User: The target is rodent dynein light chain.

Target sequence: MCDQKTVIKNADMSEEMQKDSVECTTQALEKYNIEKDIVAHIKKAFHKKYKPTWHCIVGRNFGSYVTHETKHFIYFFLGQVAILLFKSG

Starting binder sequence: QPYLYYEDDYVLPTEDIHKKLSESEMEKIAEIALKELGLSENVIVVIYVDKNGNIQAMAIYKEDGRYVQYDFLVKKDGKNFTLEPLGKYLRKQ

This is the structural model for those sequences.
């Protein structure tokens, strides 16, 4: 049973993409302990499944403010890890 | 002058930002950053405690078809905030 709790704080992407974001992050956290590697995994997965290019910020307990009409992003927590994933272009 | 290369797509705060700032204080900081840059939409502001224990704000937005990052050092002065520019970077694609 997974002990990680998912909290989506703010998003502008399809429900399918939101699910994929959480799923690929879960996989990255199972494989890697270093934030650099976690980010690389998430970006690689999204570049493969969706059009490049994506930016990803991973860390513990950072705050994020996204302007009202910002598109193609997700900001979420998976356990103690905060993830901000957004599309370039 | 060459663009600064920004490779870190993660933050490693030494401290939980939520122990230092309320949600409303983080909103105020973000609004100041937007005003300083003359921006009102399509901006992401990340606020965190850096490796030195300082509060930083990163404004990430598109300029000429590319994402750029403008970093600020955040200083609390009573109930007010002052943002001091640290630098502007082109984000790695």
């Amino acid at each position: 049973m997974c002990d990680q709790k998912t909290v989506i704080k703010n998003a502008d992407m399809s429900e399918e993409m939101q699910k994929d974001s959480v799923e690929c992050t879960t996989q990255a956290l199972e494989k890697y302990n270093i934030e650099k590697d976690i980010v690389a995994h998430i970006k690689k997965a999204f570049h493969k499944k969706y059009k490049p290019t994506w930016h990803c910020i991973v860390g513990r307990n950072f705050g994020s403010y996204v302007t009202h009409e910002t598109k193609h992003f997700i900001y979420f927590f998976l356990g103690q890890v905060a993830i901000l994933l957004f599309k370039s272009g | 002058q060459p663009y600064l290369y920004y490779e870190d797509d993660y933050v490693l705060p030494t401290e939980d930002i939520h122990k230092k700032l309320s949600e409303s204080e983080m909103e105020k900081i973000a609004e100041i950053a937007l005003k300083e840059l003359g921006l009102s939409e399509n901006v992401i502001v990340v606020i965190y405690v850096d490796k030195n224990g300082n509060i930083q704000a990163m404004a990430i937005y598109k300029e000429d078809g590319r994402y750029v990052q403008y970093d600020f050092l955040v200083k609390k002065d009573g109930k007010n905030f002052t943002l001091e520019p640290l630098g502007k970077y082109l984000r790695k694609q």

Advisor: Every structure and every effect on binding here is a computed prediction, not a measurement.

User: Rate E27→R, in the binder's helix, as positive, negative, or null for affinity.

Advisor: Null, most likely, so the starting design remains the parent sequence. R27 rests against target Y65 just as E27 does, and binder I44 adds contact with target T70. Both side chains are long enough to lie along a ring, which suggests that charge matters little here.

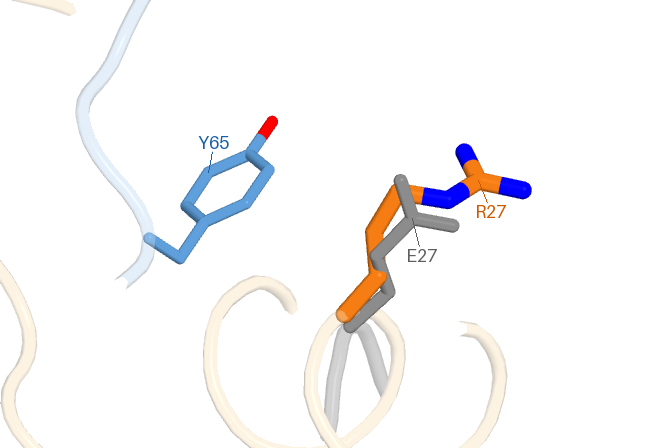
E27→R beside target Y65, with the old side chain gray, the new one orange and target residues blue. In every panel, a dashed line is a polar contact in that particular model; a bond that most other predictions lack is treated as absent in the text.

User: Do the loop edits P2→N and H18→Y together compromise recognition of the target?

Advisor: No, recognition is predicted to improve, and both join the parent sequence. H18 only grazes target F62, whereas Y18 hydrogen-bonds to target Y75 and packs against F77, as suits an aromatic ring tipped with a hydroxyl. Position 2 has no steady contact before or after. The tyrosine is a plausible contributor, but the pairing leaves the credit open.

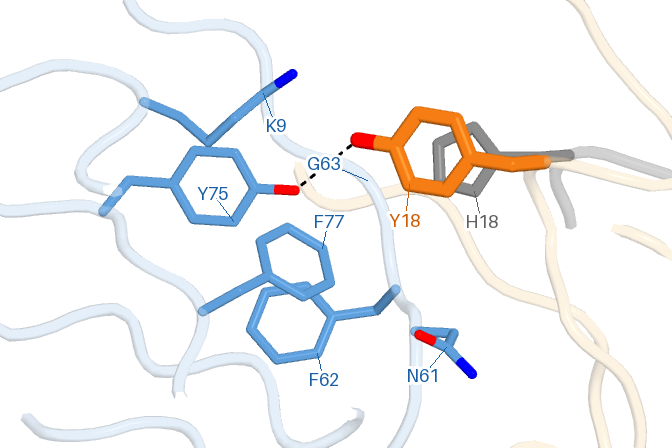
H18→Y with target K9, N61, F62, G63, Y75 and F77.

User: Is D16→T, in the same loop as Y18, likely to make the binder stickier?

Advisor: No, it is predicted to be less sticky, and D16 stays. Threonine still touches target N61, but binder D9 and V11 lose their backbone hydrogen bonds to target V58, and binder Y10 leaves target K36. The cost may lie in how the loop positions the preceding strand.

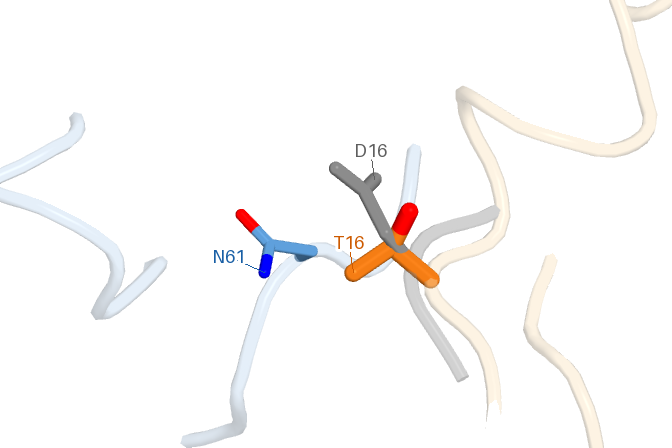
D16→T beside target N61.

User: How would you rate D16→Y for affinity?

Advisor: Negative, most likely, so it is dropped. Tyrosine keeps the contact with target N61, which binder I17 now also touches. However, binder D9 again loses its backbone bond to target V58, and binder V11 leaves target F62. Since a small replacement and a large one both disturb this strand, aspartate may be helping to shape the loop.

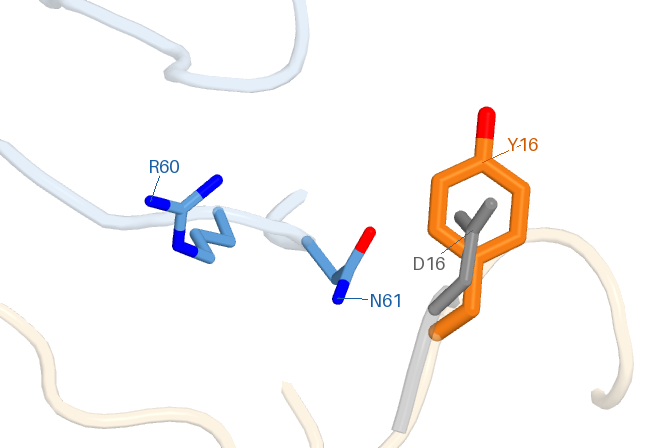
D16→Y with target R60 and N61.

User: Does reverting Y18→H, along with Q93→E at the C-terminus, compromise recognition?

Advisor: No, predicted recognition is about the same, and the parent sequence stands. H18 gives up the hydrogen bond to target Y75 and merely brushes F62, G63 and F77. Meanwhile, where Q93 hardly reaches the target, E93 packs against its T53 and hydrogen-bonds to S88, and binder R91 meets target I57. A gain may offset a loss, or neither edit may matter much.

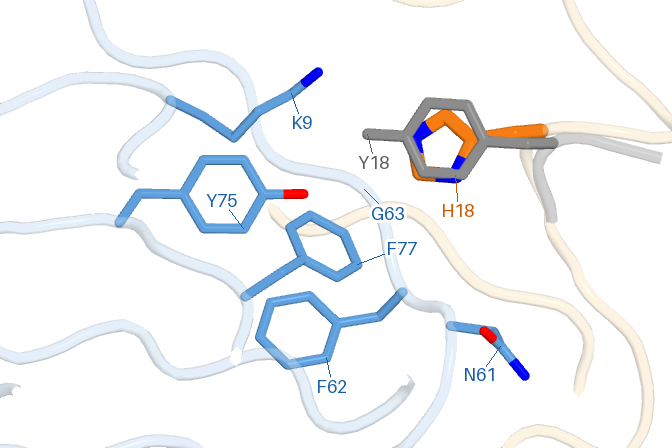
Y18→H with target K9, N61, F62, G63, Y75 and F77.

User: Are the strand edits V46→K and Y67→K likely to make the binder stickier?

Advisor: No, it is predicted to be far less sticky, and both are discarded. In the parent sequence, V46 packs against target F62, while Y67 lies against target H55, F86 and S88 and bonds to the K87 backbone. The mutant cannot be placed reliably on the target. Charged lysines probably suit these aromatic surfaces poorly, though either edit or both could be responsible.

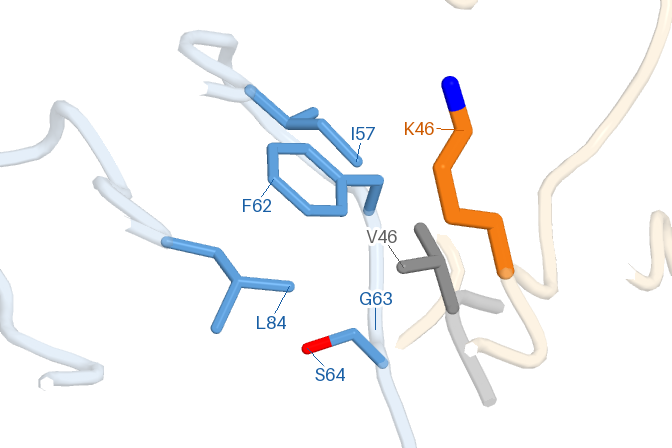
V46→K with target I57, F62, G63, S64 and L84.

User: Rate the loop edit P13→V for affinity.

Advisor: Positive, most likely, and it enters the parent sequence. Proline only skims target R60, whereas valine packs against N61. Binder N2 now meets target R60, and binder L4 settles on target I57 and F62. In exchange, binder D9 loses its backbone bond to target V58, and binder Y10 its packing on target E35 and K36. Removing the rigid proline may let the N-terminal segment find a better seat.

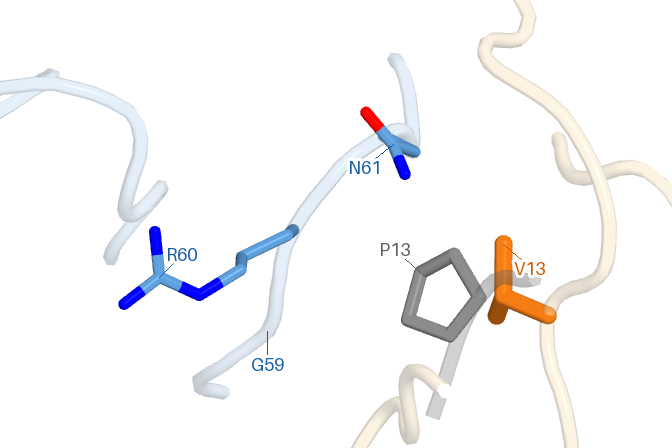
P13→V with target G59, R60 and N61.

User: Does K62→T, in a binder strand, compromise recognition?

Advisor: Yes, recognition is predicted to suffer, so K62 stays. Lysine hydrogen-bonds to the backbone of target S88, and threonine, probably too short, makes no lasting contact. Binder Y6 also leaves target F86, and binder E7 loses its backbone pairing with target C56, although binder Y18 gains a bond to target Y75.

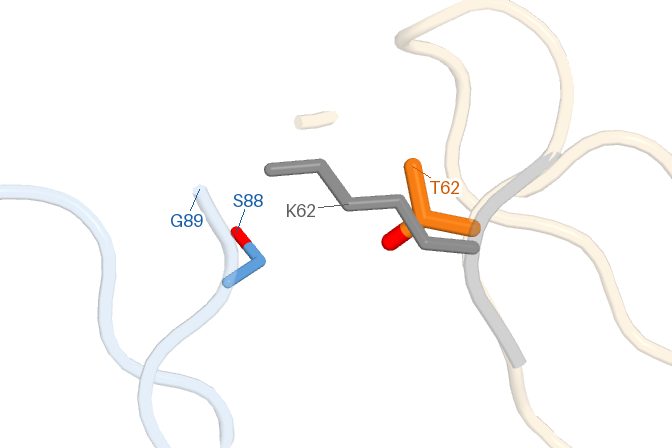
K62→T with target S88 and G89.

User: Is Q93→F likely to make the binder stickier?

Advisor: No, the prediction is less sticky, and Q93 is retained. Glutamine only grazes target T53, H55 and S88, while phenylalanine packs against H55. Yet binder Y6 loses target F86, and binder E7 loses its hydrogen bonds to target C56. The new ring may compete with the N-terminal segment for room around target H55.

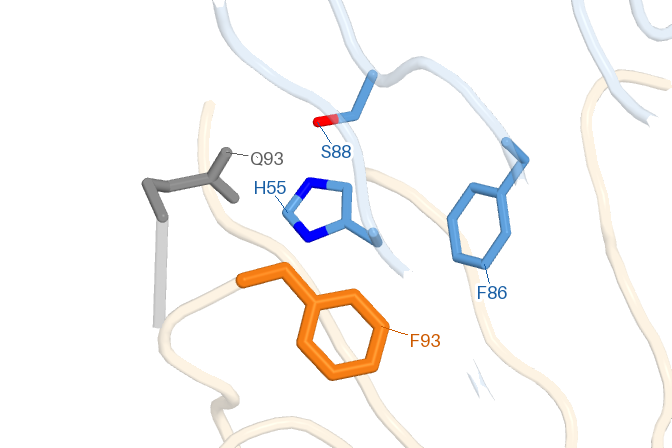
Q93→F with target H55, F86 and S88.

User: Rate N2→Q together with the strand edit V45→S.

Advisor: Negative for affinity, most likely, so neither is kept. Q2 touches target R60 as N2 does. S45 preserves the backbone pairing with target Y65 and adds a backbone bond to S64. Binder M26 and E27 gain contacts with target G63 and Y65, respectively, but binder Y67 loses its bond to target K87. Serine favors strands less than valine does, which could matter, but the edits cannot be separated.

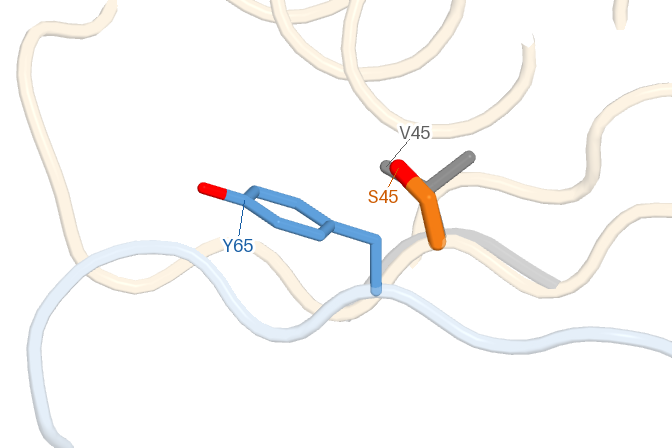
V45→S beside target Y65.

User: Does L4→I, in the binder's first strand, compromise recognition?

Advisor: No, recognition is predicted to be essentially unaffected, and L4 stays. Leucine packs against target I57 and F62, and isoleucine against F62 alone. This greasy patch seems to accept either shape.

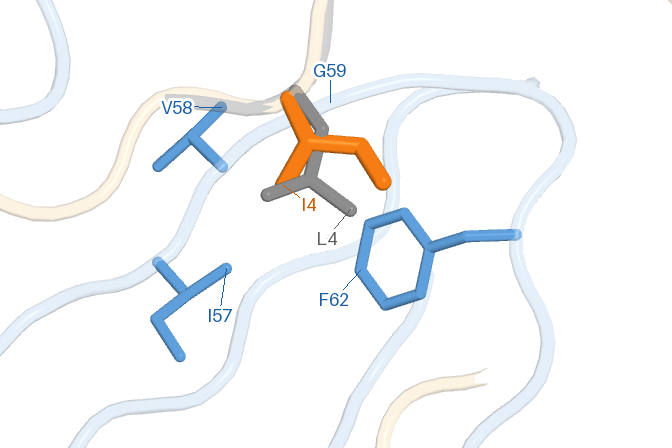
L4→I with target I57, V58, G59 and F62.

User: Is the loop edit I17→T likely to make the binder stickier?

Advisor: No, likely unchanged, so the parent sequence keeps I17. Both residues pair with target N61 through the backbone. Threonine trades packing on N61 and F62 for a side-chain hydrogen bond to the N61 backbone. Binder Y18 gains contacts with target Y75 and F77, while binder E7 loses a bond to target C56 and binder V13 leaves target N61. The exchanges appear to balance.

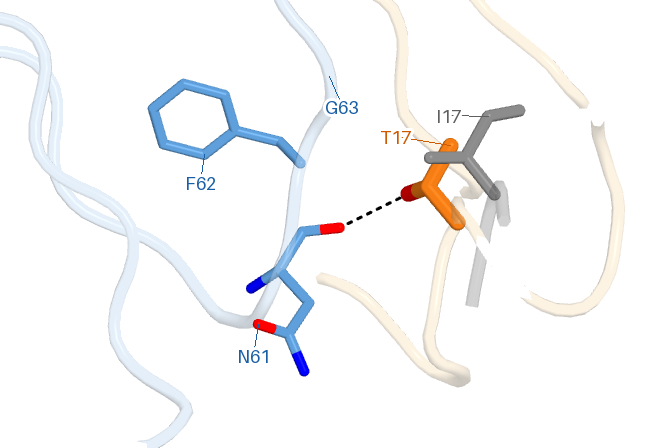
I17→T with target N61, F62 and G63.

User: Rate E7→Q, in the loop after the first strand.

Advisor: Positive for affinity, most likely, and Q7 joins the parent sequence. Glutamate's salt bridge with target K43 becomes a neutral hydrogen bond, while the packing on target K43 and H55 and the bonds to the C56 backbone persist. The contacts do not clearly explain the gain, though a neutral amide may be easier to tuck against a backbone than a charged group.

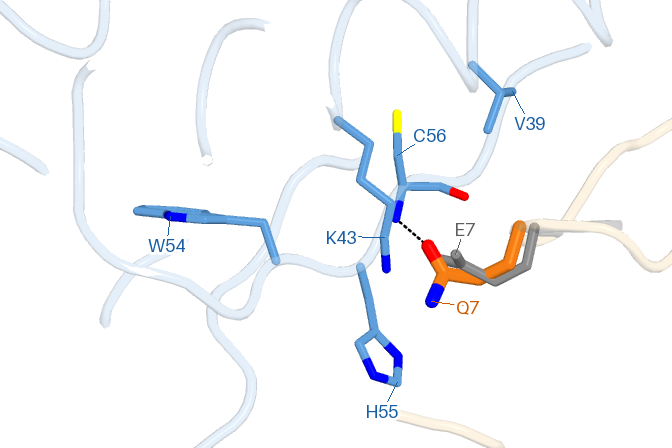
E7→Q with target V39, K43, W54, H55 and C56.

User: Does Q7→Y compromise recognition?

Advisor: Yes, severely, according to the prediction, so Q7 stays. Glutamine fits against target K43 and H55 while bonding to K43 and C56, but with tyrosine no dependable binding arrangement emerges. A bulky ring probably cannot fit where the slimmer glutamate and glutamine do.

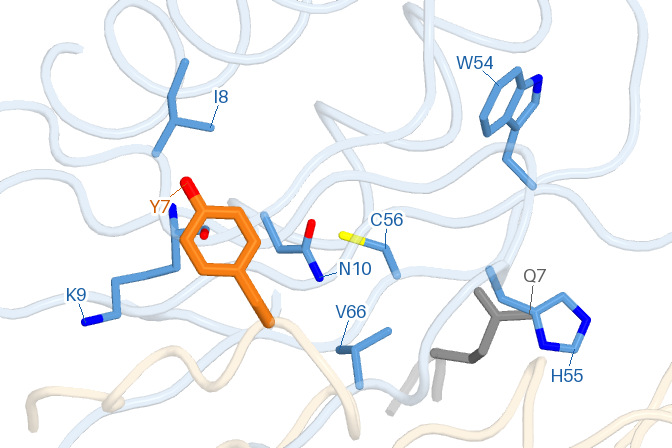
Q7→Y laid onto the earlier design's pose, with target I8, K9, N10, W54, H55, C56 and V66.

User: Is the strand edit I47→L likely to make the binder stickier?

Advisor: Yes, likely stickier, and L47 goes into the parent sequence. Both residues pair with target G63 only through the backbone. Binder E27 gains a hydrogen bond to target Y65, and a backbone bond to target T67 passes from binder N42 to E41. The benefit may be indirect, with leucine adjusting how the binder's helix sits against this strand.

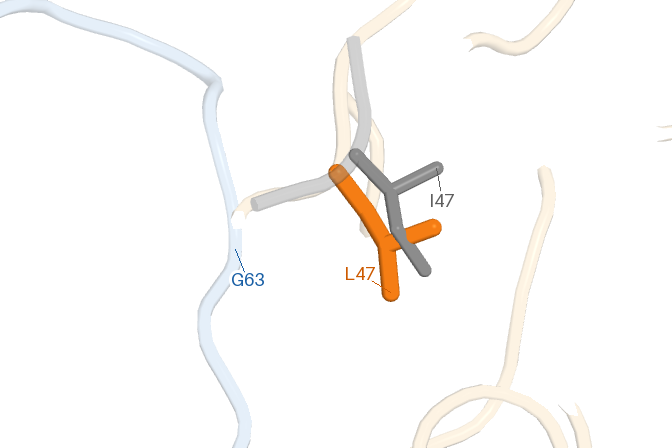
I47→L beside target G63.

User: Rate E27→D for affinity.

Advisor: Strongly negative, most likely, so E27 is kept. Aspartate still touches target Y65 but loses the hydrogen bond. Binder N2 leaves target R60 and binder L4 leaves target I57 and F62, while binder D9 and V11 take up contacts with target K43, I57 and V58. Since arginine is tolerated in the starting design, length seems more important than charge. Aspartate is also a poorer helix former than either.

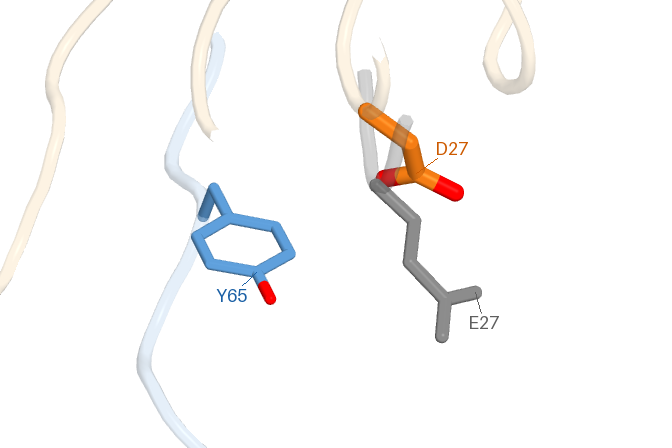
E27→D beside target Y65.

User: Do the loop edits T14→G and D64→N compromise recognition?

Advisor: Yes, predicted recognition falls sharply, and neither is adopted. T14 and D64 have no steady target contacts, nor does N64, and G14 just brushes target N61. Yet binder N2 loses target R60 and binder Y6 loses target H55, even as binder N42 and Y48 gain contacts with target T67 and F62. Glycine might loosen its loop, but the contacts cannot say which edit is responsible.

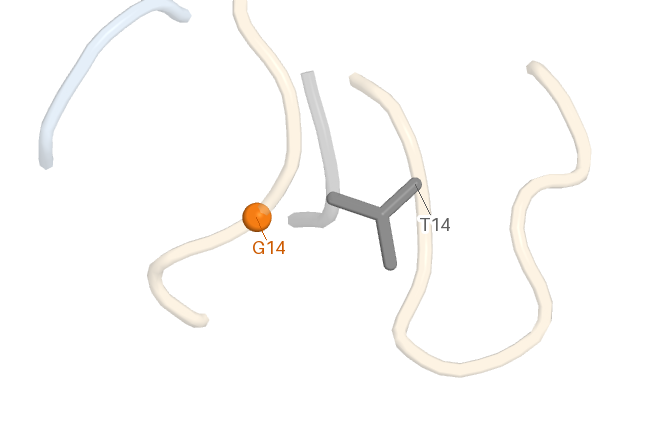
T14→G, with no target residue close enough to be drawn.

User: Is A30→F, in the helix, likely to make the binder stickier?

Advisor: No, likely less sticky, so A30 stays. Alanine packs against target Y65. Phenylalanine reaches S64 as well, and binder L34 and N42 gain contacts with target Y65 and T67. However, binder E23 loses its salt bridge to target K9, and binder N2 and V13 leave target R60 and N61. The larger ring may wedge the binder out of position.

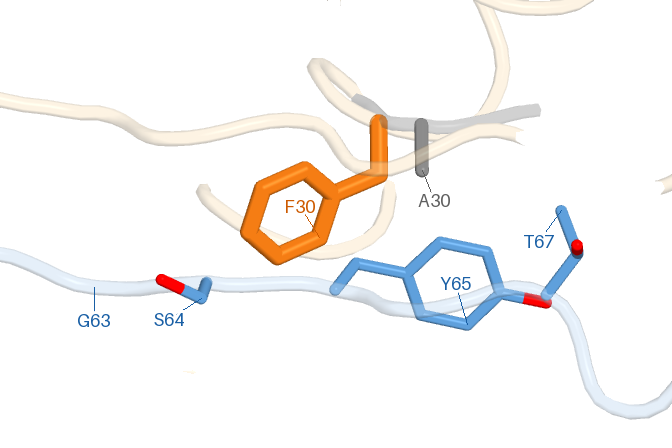
A30→F with target G63, S64, Y65 and T67.

User: Which design comes out best, and what does this target want from a binder?

Advisor: The best carries P2→N, E7→Q, P13→V, H18→Y and I47→L. It is predicted to bind far better than the starting design, with a confidently modelled interface.

Final sequence: QNYLYYQDDYVLVTEDIYKKLSESEMEKIAEIALKELGLSENVIVVLYVDKNGNIQAMAIYKEDGRYVQYDFLVKKDGKNFTLEPLGKYLRKQ

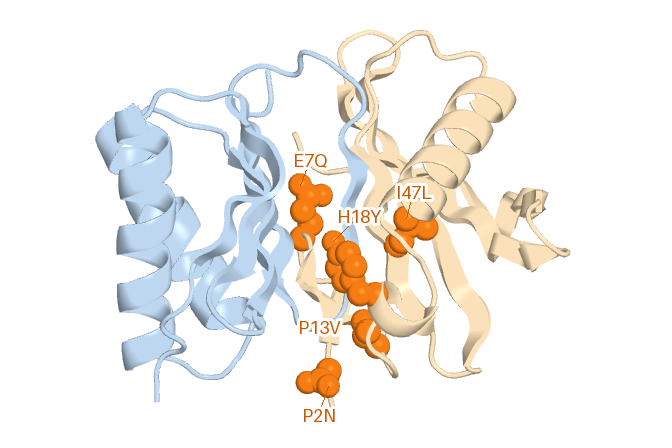
The whole final complex, with the target pale blue, the binder pale orange and side chains that differ from the start as orange spheres.

The predictions favor backbone pairing along the target's strands: binder V43, V45 and L47 with target T67, Y65 and G63, and binder Y5 with target V58. Binder I17 pairs likewise with the target's N61 loop. Hydrophobic and aromatic side chains cover the surface alongside. Binder L4 and V46 meet target F62, and binder Y6, I44, I60 and Y67 gather around target F86. Binder Y18 reaches target Y75 and F77, though its separate value is unproven.

On the binder's helix, the predictions favor a long side chain at 27 and a small one at 30, both facing target Y65, while E23 forms a salt bridge with target K9. Elsewhere in the binder they favor valine over proline at 13, aspartate at 16, leucine at 47 and lysine at 62. Glutamine does best at 7, although it is not among the final model's steady contacts. Positions 4 and 17 tolerate modest changes.

They disfavor bulky rings at binder positions 7, 16, 30 and 93, shortening at 27 or 62, and lysines at 46 and 67 together. An added local contact often comes at the expense of others, and even loop residues that hardly touch the target can change the predicted fit.